# A helical minibinder against a 4Fe-4S dicluster protein

The target was a 4Fe-4S dicluster domain-containing protein from Candidatus Verstraetearchaeota, possibly just one domain of the full protein. Its site combined loops, short strands and a helix near the C-terminus, and the binder was a 64-residue design with three helices and a short tail. All structures and binding effects described here were predicted by computation, and none was measured.

Target sequence: MMSYIVAPQKKLKEPIPVPGTKEKVTDLVIIHDQTKCTGCGQCMIGCAYKHFRTFDRRFGLLYVYEDPINKGRYVNANCSHCVFPMCLASCPKEAIYKDEKGIVRISPLLCVGCGTCNQACPIGIPRLDEERKVYVKCDFCDGEWPMCVQMCSSNALRLLPRKEAFEYVKKLRGGK

Starting binder sequence: QDELFRELTIVSKKYLAGEISFKEYLRRMRAIKRKMEKKYSAEEAKIAVEEHQIIVDNYFQYLQ

Predicted structure:
Amino acid sequence: MMSYIVAPQKKLKEPIPVPGTKEKVTDLVIIHDQTKCTGCGQCMIGCAYKHFRTFDRRFGLLYVYEDPINKGRYVNANCSHCVFPMCLASCPKEAIYKDEKGIVRISPLLCVGCGTCNQACPIGIPRLDEERKVYVKCDFCDGEWPMCVQMCSSNALRLLPRKEAFEYVKKLRGGK
Amino acid sequence: QDELFRELTIVSKKYLAGEISFKEYLRRMRAIKRKMEKKYSAEEAKIAVEEHQIIVDNYFQYLQ
Repeated sequence: MMSYIVAPQKKLKEPIPVPGTKEKVTDLVIIHDQTKCTGCGQCMIGCAYKHFRTFDRRFGLLYVYEDPINKGRYVNANCSHCVFPMCLASCPKEAIYKDEKGIVRISPLLCVGCGTCNQACPIGIPRLDEERKVYVKCDFCDGEWPMCVQMCSSNALRLLPRKEAFEYVKKLRGGK
Repeated sequence: QDELFRELTIVSKKYLAGEISFKEYLRRMRAIKRKMEKKYSAEEAKIAVEEHQIIVDNYFQYLQ
């Protein structure tokens, strides 16, 4: 039985329906504040439902899991939709592209399931869709308000301009 | 994208795997940044290095 769907991504117009901001998708990044994360998993469940119509959090296109060293704390892997995406640069079939809104996408029609994009990504964001035998990744919810951010009741996931995001995570690290 | 961008990824992955310290990570990232400034531009080098640092810091805030 098909337990999830990888829908073709529609072309986005100007993607900035992020309320209260003029920033384009390419200027925004989702950051994770570990000091606020409870590990509830609602972000992954919301993402899984939006993209695959399942409540199985393993289908989410972001990954939150318990820190193996500091129990009760959670690490996060969200796609940054990089300005210089290594997943795109590494794809031998040119299945990965950046659309006009700056969203880094994988074409399921061109993907052959080799996994090079996962290996090229520092945090391994692209994952194999076992049923369809192609790689899938976060699509920034087509430039709308990200579902993972919406689901995060503790405000651990935040959508910020890249410049502000850099300063935020640097501050969490103690300013270094 | 080229060899310097691959080097950024390799260094970030080594840090994420615990193979190098955060101090060594920063040292290598600064060295790569200087090479990128010569080959590209100061702005491109800054963006590339900072996006890797955001990725790493999102992941490792509490592992140090």

In the starting model, the binder's helix 1 lay against the target's Phe84 and Pro122. Helix 3 ran from the target's Val83 and Phe84 past Phe166 and Val169 to the strand carrying Ile30 to His32, and the tail continued to Gln34. A script chose the binder edits, and each trial was compared with the parent sequence, meaning the best design up to that point.

## The tail and the face of helix 3

Trial 1 combined p.Phe22Tyr with p.Tyr62Phe, and predicted affinity increased. Residue 22, in helix 2, packed on the target's Arg173 with either ring. In the tail, Tyr62 had touched only the target's Gln34, whereas Phe62 also reached Thr35 and Arg73 and made a backbone hydrogen bond to Asn70. Removing the hydroxyl may have let the ring settle more fully, though neither edit was tested alone. Both entered the parent sequence.

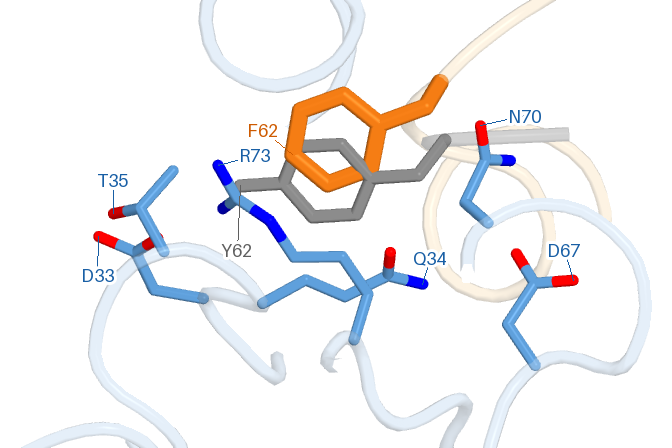
The p.Tyr62Phe edit near target Gln34, Thr35, Asn70 and Arg73, with the old side chain in gray, the new one in orange and target residues in blue. Dashes in these pictures mark polar contacts in a single prediction; the description keeps to bonds found in a majority of the models.

In trial 2, p.Glu44Lys and p.Ile55Phe left predicted affinity essentially unchanged. Lys44 packed on the target's Phe84 as glutamate had, suggesting that charge mattered little there. Phe55 added the target's Cys82 and Pro122 to the isoleucine's contacts with Ser80 and Ile123. The wider contact brought the pair no net benefit, and neither edit was kept.

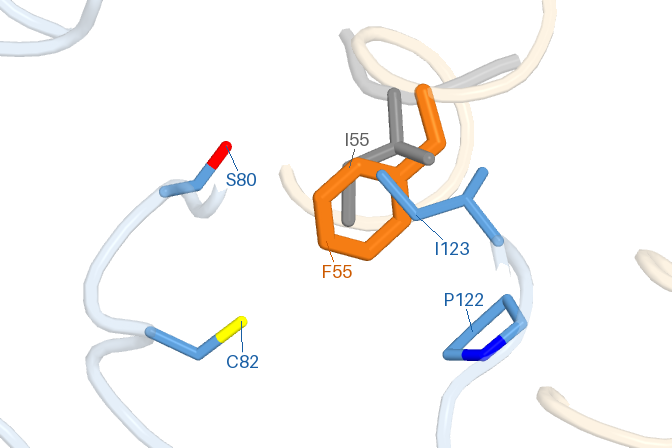
The p.Ile55Phe edit among target Ser80, Cys82, Pro122 and Ile123.

Trial 3, p.Glu44Asp with p.Asp57Tyr, was also level with the parent sequence by the score and was set aside. Asp44 still touched the target's Phe84. Tyr57 gave up the salt bridge to the target's Arg173 but packed on Val169, Lys170 and Arg173, so the extra packing may have offset the lost ion pair.

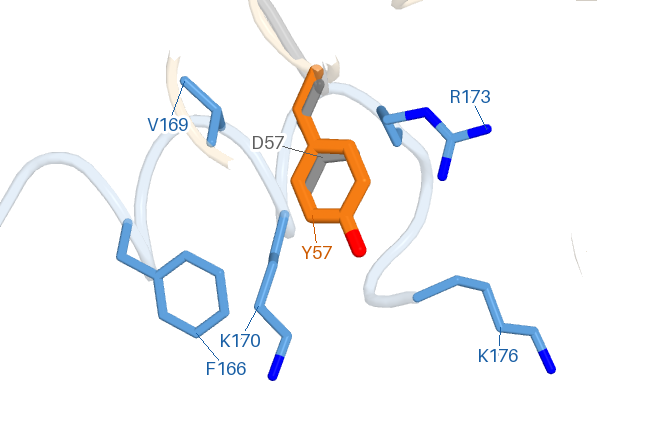
The p.Asp57Tyr edit beside target Val169, Lys170 and Arg173.

With p.Glu50Phe and p.Gln53Trp in trial 4, predicted affinity decreased sharply, and the pair was rejected. Both original side chains had rested on the target's Phe166, but the variant could not be placed reliably on the target. Two large rings on adjacent helical turns may have crowded that surface, although the damage could not be assigned to either one.

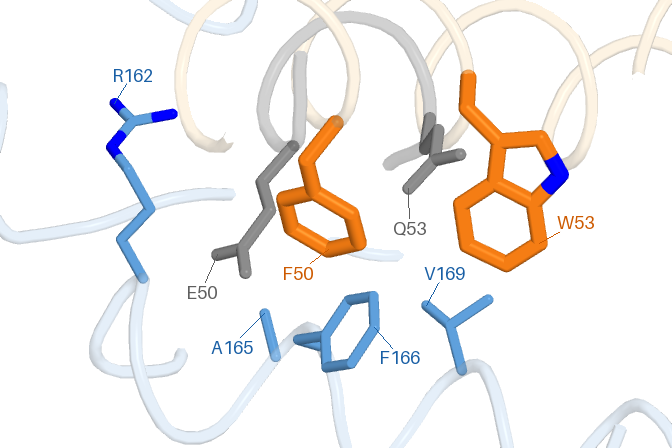
The p.Gln53Trp and p.Glu50Phe edits near target Arg162, Ala165, Phe166 and Val169.

## Position 61 in the binder's tail

Trial 5 introduced p.Gln61Phe, which was expected to reduce affinity and was not retained. Gln61 had donated or accepted hydrogen bonds at the backbone of the target's His32 and Gln34, while packing on Gln34 and Leu172. Phenylalanine bonded to Gln34 through its own main chain and turned toward the target's Arg73 and Val75. Its ring had no polar group to replace the amide, which probably explained the loss.

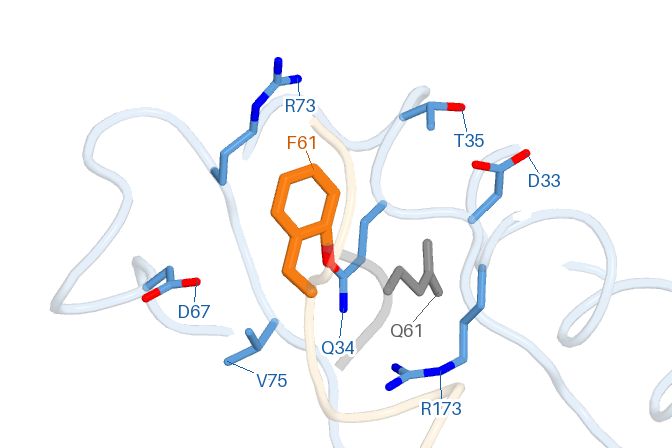
The p.Gln61Phe edit near target Gln34, Arg73 and Val75.

The pairing of p.Glu44Pro and p.Gln61Met in trial 6 was inferior by the score, so the parent sequence stood. Met61 preserved the packing on the target's Gln34 and Leu172 but made neither hydrogen bond. Pro44 only grazed the target's Phe84 and could also have disturbed helix 3, leaving two plausible causes.

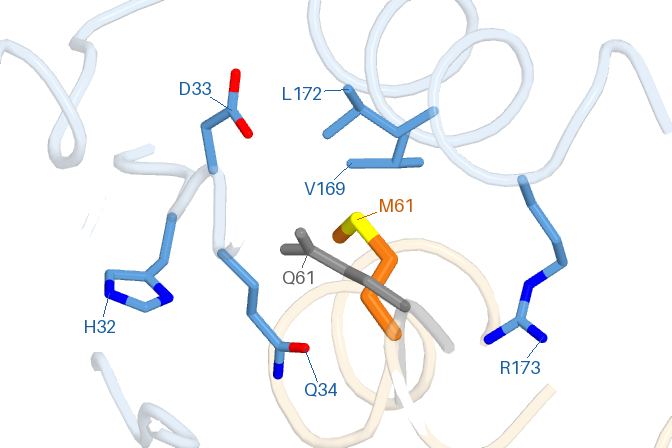
The p.Gln61Met edit beside target His32, Gln34 and Leu172.

Predicted affinity decreased for p.Gln61Tyr in trial 7, and this edit too was dropped. Tyrosine bonded to the target's Gln34 backbone and packed on Gln34, Leu172 and Arg173, but the bond to His32 was gone. An amide can engage two backbone groups from one compact end, and a hydroxyl on a rigid ring was apparently a poor substitute.

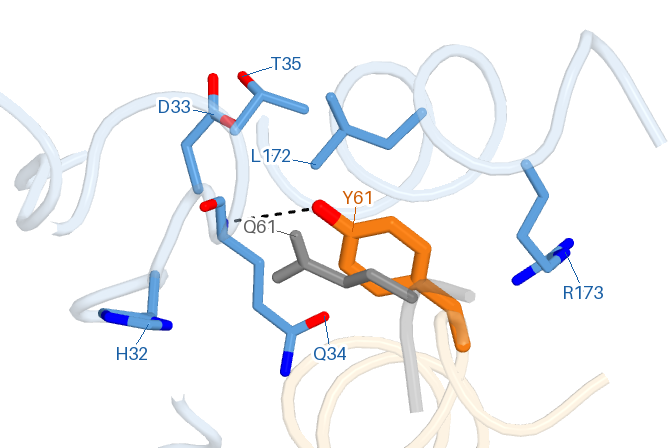
The p.Gln61Tyr edit near target His32, Gln34, Leu172 and Arg173.

## Contacts along helices 1 and 3

In trial 8, p.Phe5Val together with p.Ile47Val was expected to reduce affinity. Val5 still reached the target's Phe84 and Met86, though with a much smaller side chain, while Val47 kept Val83 and lost Phe84. Thinner cover over the target's Phe84 ring was a reasonable explanation for their joint effect. Neither edit was carried forward.

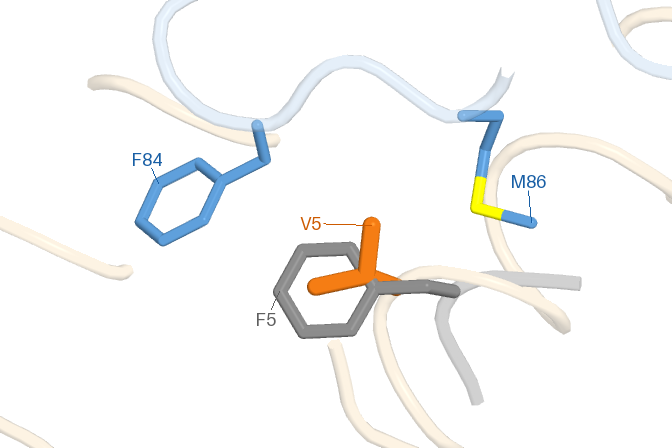
The p.Phe5Val edit beside target Phe84 and Met86.

Trial 9 tested p.Asp57Thr with p.Phe60Ile, and predicted affinity held about steady. Thr57 packed on the target's Val169 and Arg173 without a salt bridge, again suggesting that the ion pair was dispensable. Phe60 had only brushed the target's Arg173, and Ile60 made a main-chain hydrogen bond to it. The parent sequence stayed as it was.

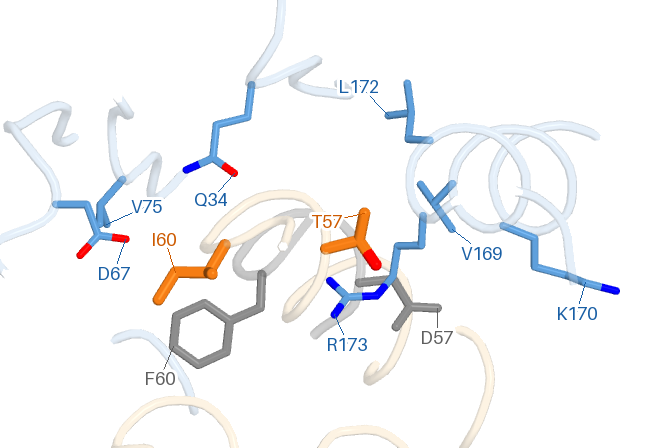
The p.Asp57Thr and p.Phe60Ile edits with target Gln34, Val169 and Arg173.

The single edit of trial 10, p.Ser12Leu, was far inferior by the score and was discarded. Leucine packed on the target's Pro122, which serine had scarcely reached. However, the binder's Lys13 lost Pro122, Glu50 and Gln53 both left the target's Phe166, and Glu44 picked up the target's Thr21. Changes so widely spread suggested that the whole binder had shifted, buying one contact at the cost of several.

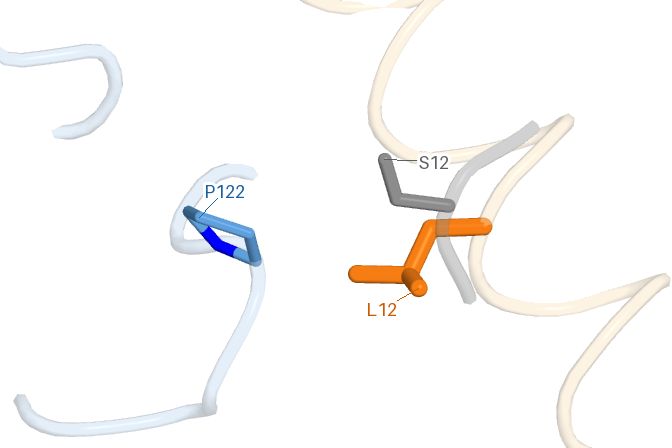
The p.Ser12Leu edit beside target Pro122, with the old binder laid onto the new pose.

For p.Asn58Trp in trial 11, predicted affinity decreased steeply, so the asparagine stayed. Asn58 had packed on the target's Ile31 and formed hydrogen bonds to the His32 backbone and to Asn76. With tryptophan, no dependable binding arrangement emerged. The bulky indole probably could neither fit against the strand nor reproduce the small amide's bonds.

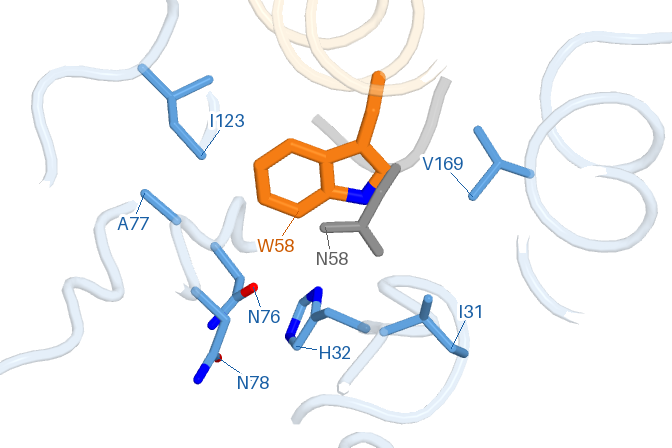
The p.Asn58Trp edit near target Ile31, His32 and Asn76.

## Where helix 3 meets the tail

Trial 12 brought p.Asp57Leu and p.Tyr59Leu, a combination expected to enhance affinity. Leu57 exchanged the salt bridge with the target's Arg173 for packing on Val169 and Lys170, whose long aliphatic stem can suit a nonpolar neighbour. Tyr59 had bonded to the target's Tyr65 and Gln34 and packed on Val75, Asn76 and Ile123, whereas Leu59 simply sat on Val75 and Ala77.

Nearby, the binder's Phe60 gained contact with the target's Asp67, and Asn58 traded its bond to Asn76 for one to the Ile30 backbone. The end of the helix may have seated better, though the contribution of each leucine was unresolved. Both joined the parent sequence.

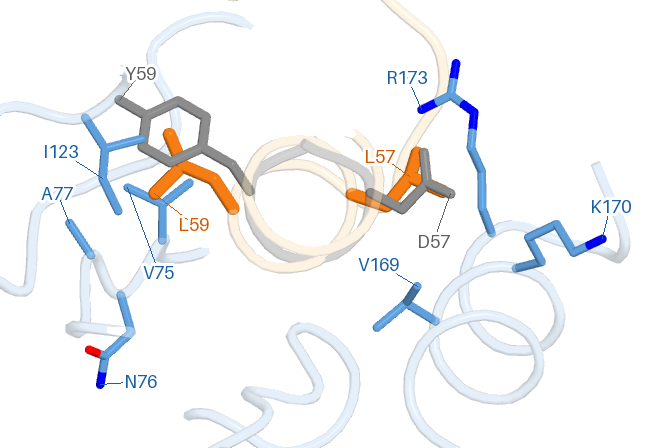
The p.Tyr59Leu and p.Asp57Leu edits with target Val75, Ala77, Val169, Lys170 and Arg173.

In trial 13, p.Phe60Leu proved inferior by the score and was not adopted. Phe60 by now lay on the target's Asp67, Pro68 and Val75, and leucine left that patch, making a main-chain hydrogen bond to Arg173 instead. Isoleucine had been tolerated in trial 9, when the ring had hardly any contact to lose. Its value therefore seemed to depend on how the tail was positioned.

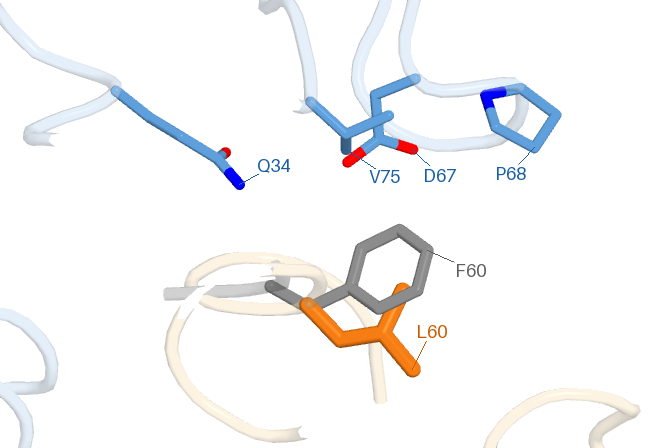
The p.Phe60Leu edit near target Asp67, Pro68 and Val75.

Together, p.Leu57Phe and p.Gln61Phe in trial 14 were expected to reduce affinity greatly, and both were rejected. Phe57 spread over the target's Phe166, Val169, Lys170 and Arg173. Phe61, however, lost the bonds to the target's His32 and Gln34, and Phe60 came away from Asp67, Pro68 and Val75. This fitted the earlier losses at position 61, although the ring at 57 may have added to the penalty.

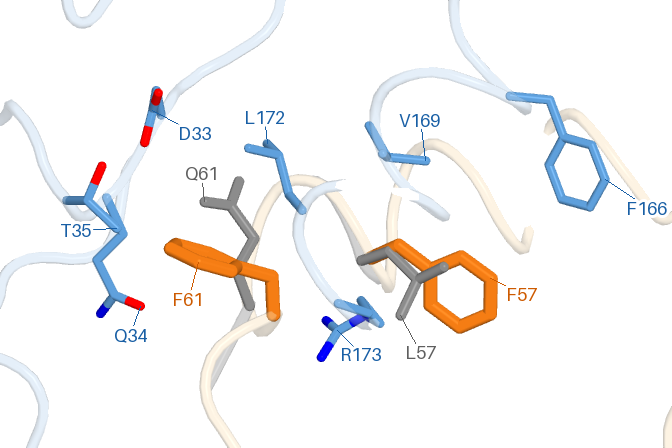
The p.Gln61Phe and p.Leu57Phe edits with target Gln34, Phe166, Val169, Leu172 and Arg173.

## Around the target's Pro122 and Phe84

Trial 15 made the edit p.Ser12Asp, and predicted affinity increased. Aspartate turned serine's marginal touch on the target's Pro122 into packing, and the only contact lost was between the binder's Gln1 and the target's Ala89. Leucine had reached the same proline and fared much worse, so that contact alone did not explain the gain. A short polar side chain may have fitted without displacing the binder. Asp12 became part of the parent sequence.

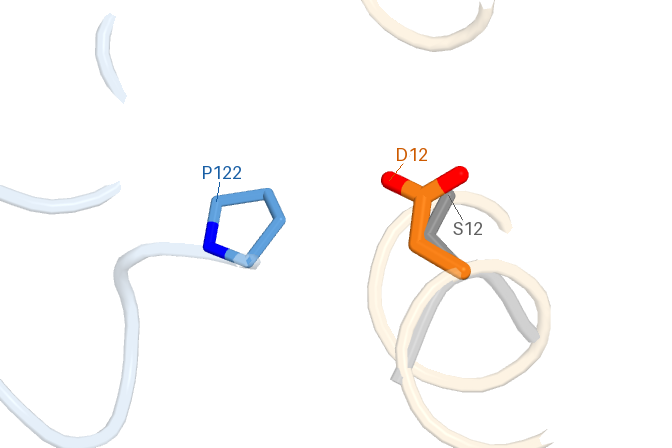
The p.Ser12Asp edit beside target Pro122.

Predicted affinity decreased with p.Leu16Val in trial 16, and leucine was retained. Leu16 had made only glancing contact with the target's Pro122 and Ile123, and valine made no persistent contact at all. So small a change hardly accounted for the result, and valine's lower helix propensity may have contributed.

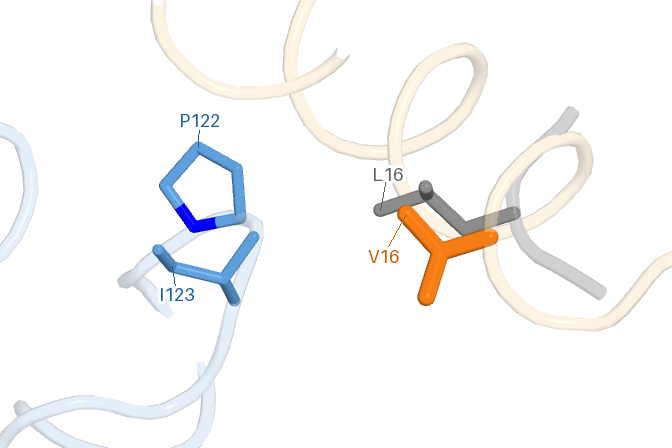
The p.Leu16Val edit near target Pro122 and Ile123.

In trial 17, p.Ala48Asp was inferior by the score by a wide margin and was discarded. The alanine methyl had packed directly on the target's Phe84, and the variant yielded no trustworthy model of the complex. Aspartate presumably forced both bulk and charge into a close nonpolar contact.

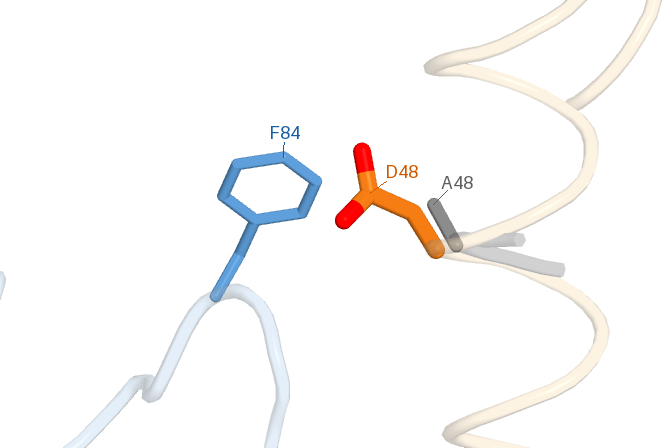
The p.Ala48Asp edit beside target Phe84.

Trial 18, p.Ile47Glu, made no appreciable difference to predicted affinity and was not kept. Glutamate packed on the target's Val83 and Phe84 as isoleucine had. Its methylene groups may have supplied the contact while the carboxylate faced solvent, an option the neighbouring position 48 seemed to lack.

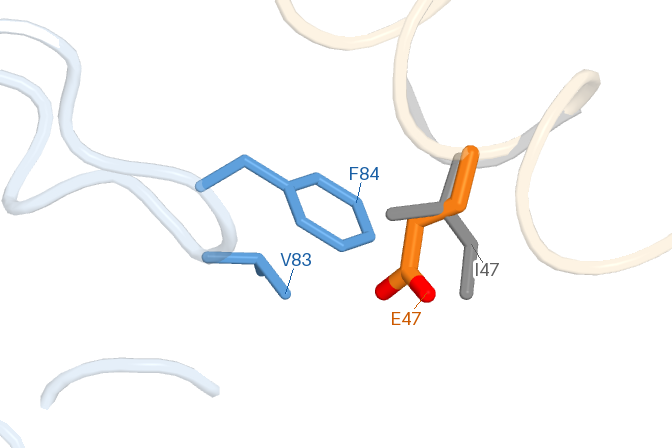
The p.Ile47Glu edit beside target Val83 and Phe84.

## What this target wants from a binder

The best design came from trial 15 and carried p.Ser12Asp, p.Phe22Tyr, p.Asp57Leu, p.Tyr59Leu and p.Tyr62Phe. It was far superior to the start by the score, and its interface was modelled with confidence.

Final binder sequence: QDELFRELTIVDKKYLAGEISYKEYLRRMRAIKRKMEKKYSAEEAKIAVEEHQIIVLNLFQFLQ

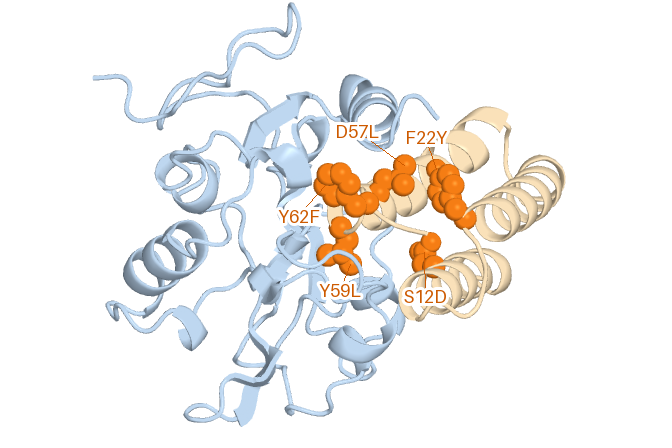
The whole final complex, with the target in pale blue, the binder in pale orange and side chains that differ from the start as orange spheres.

The predictions favored two compact amides, the binder's Asn58 and Gln61, bonding to the target's backbone between Ile30 and Gln34. Every replacement tried at those positions came with a loss. Around them, the preferred design had leucine at 57 against the target's Val169 and Lys170, leucine at 59 against Val75 and Ala77, and phenylalanines at 60 and 62. The salt bridge to the target's Arg173 appeared unnecessary.

Over the target's Phe84, the models favored the binder's small Ala48, with Phe5 and a side chain at 47 long enough to reach the ring. Position 44 tolerated either charge in paired edits. The binder's Glu51 bonded to the target's Val83 and Phe84 backbone and paired with Arg162, though it was never varied. Beside the target's Pro122, the preference was for aspartate at 12 and leucine at 16.

The changes that the predictions most clearly discouraged were aspartate at 48, leucine at 12, tryptophan at 58, aromatic rings at 61, and a pair of large rings at 50 and 53 over the target's Phe166.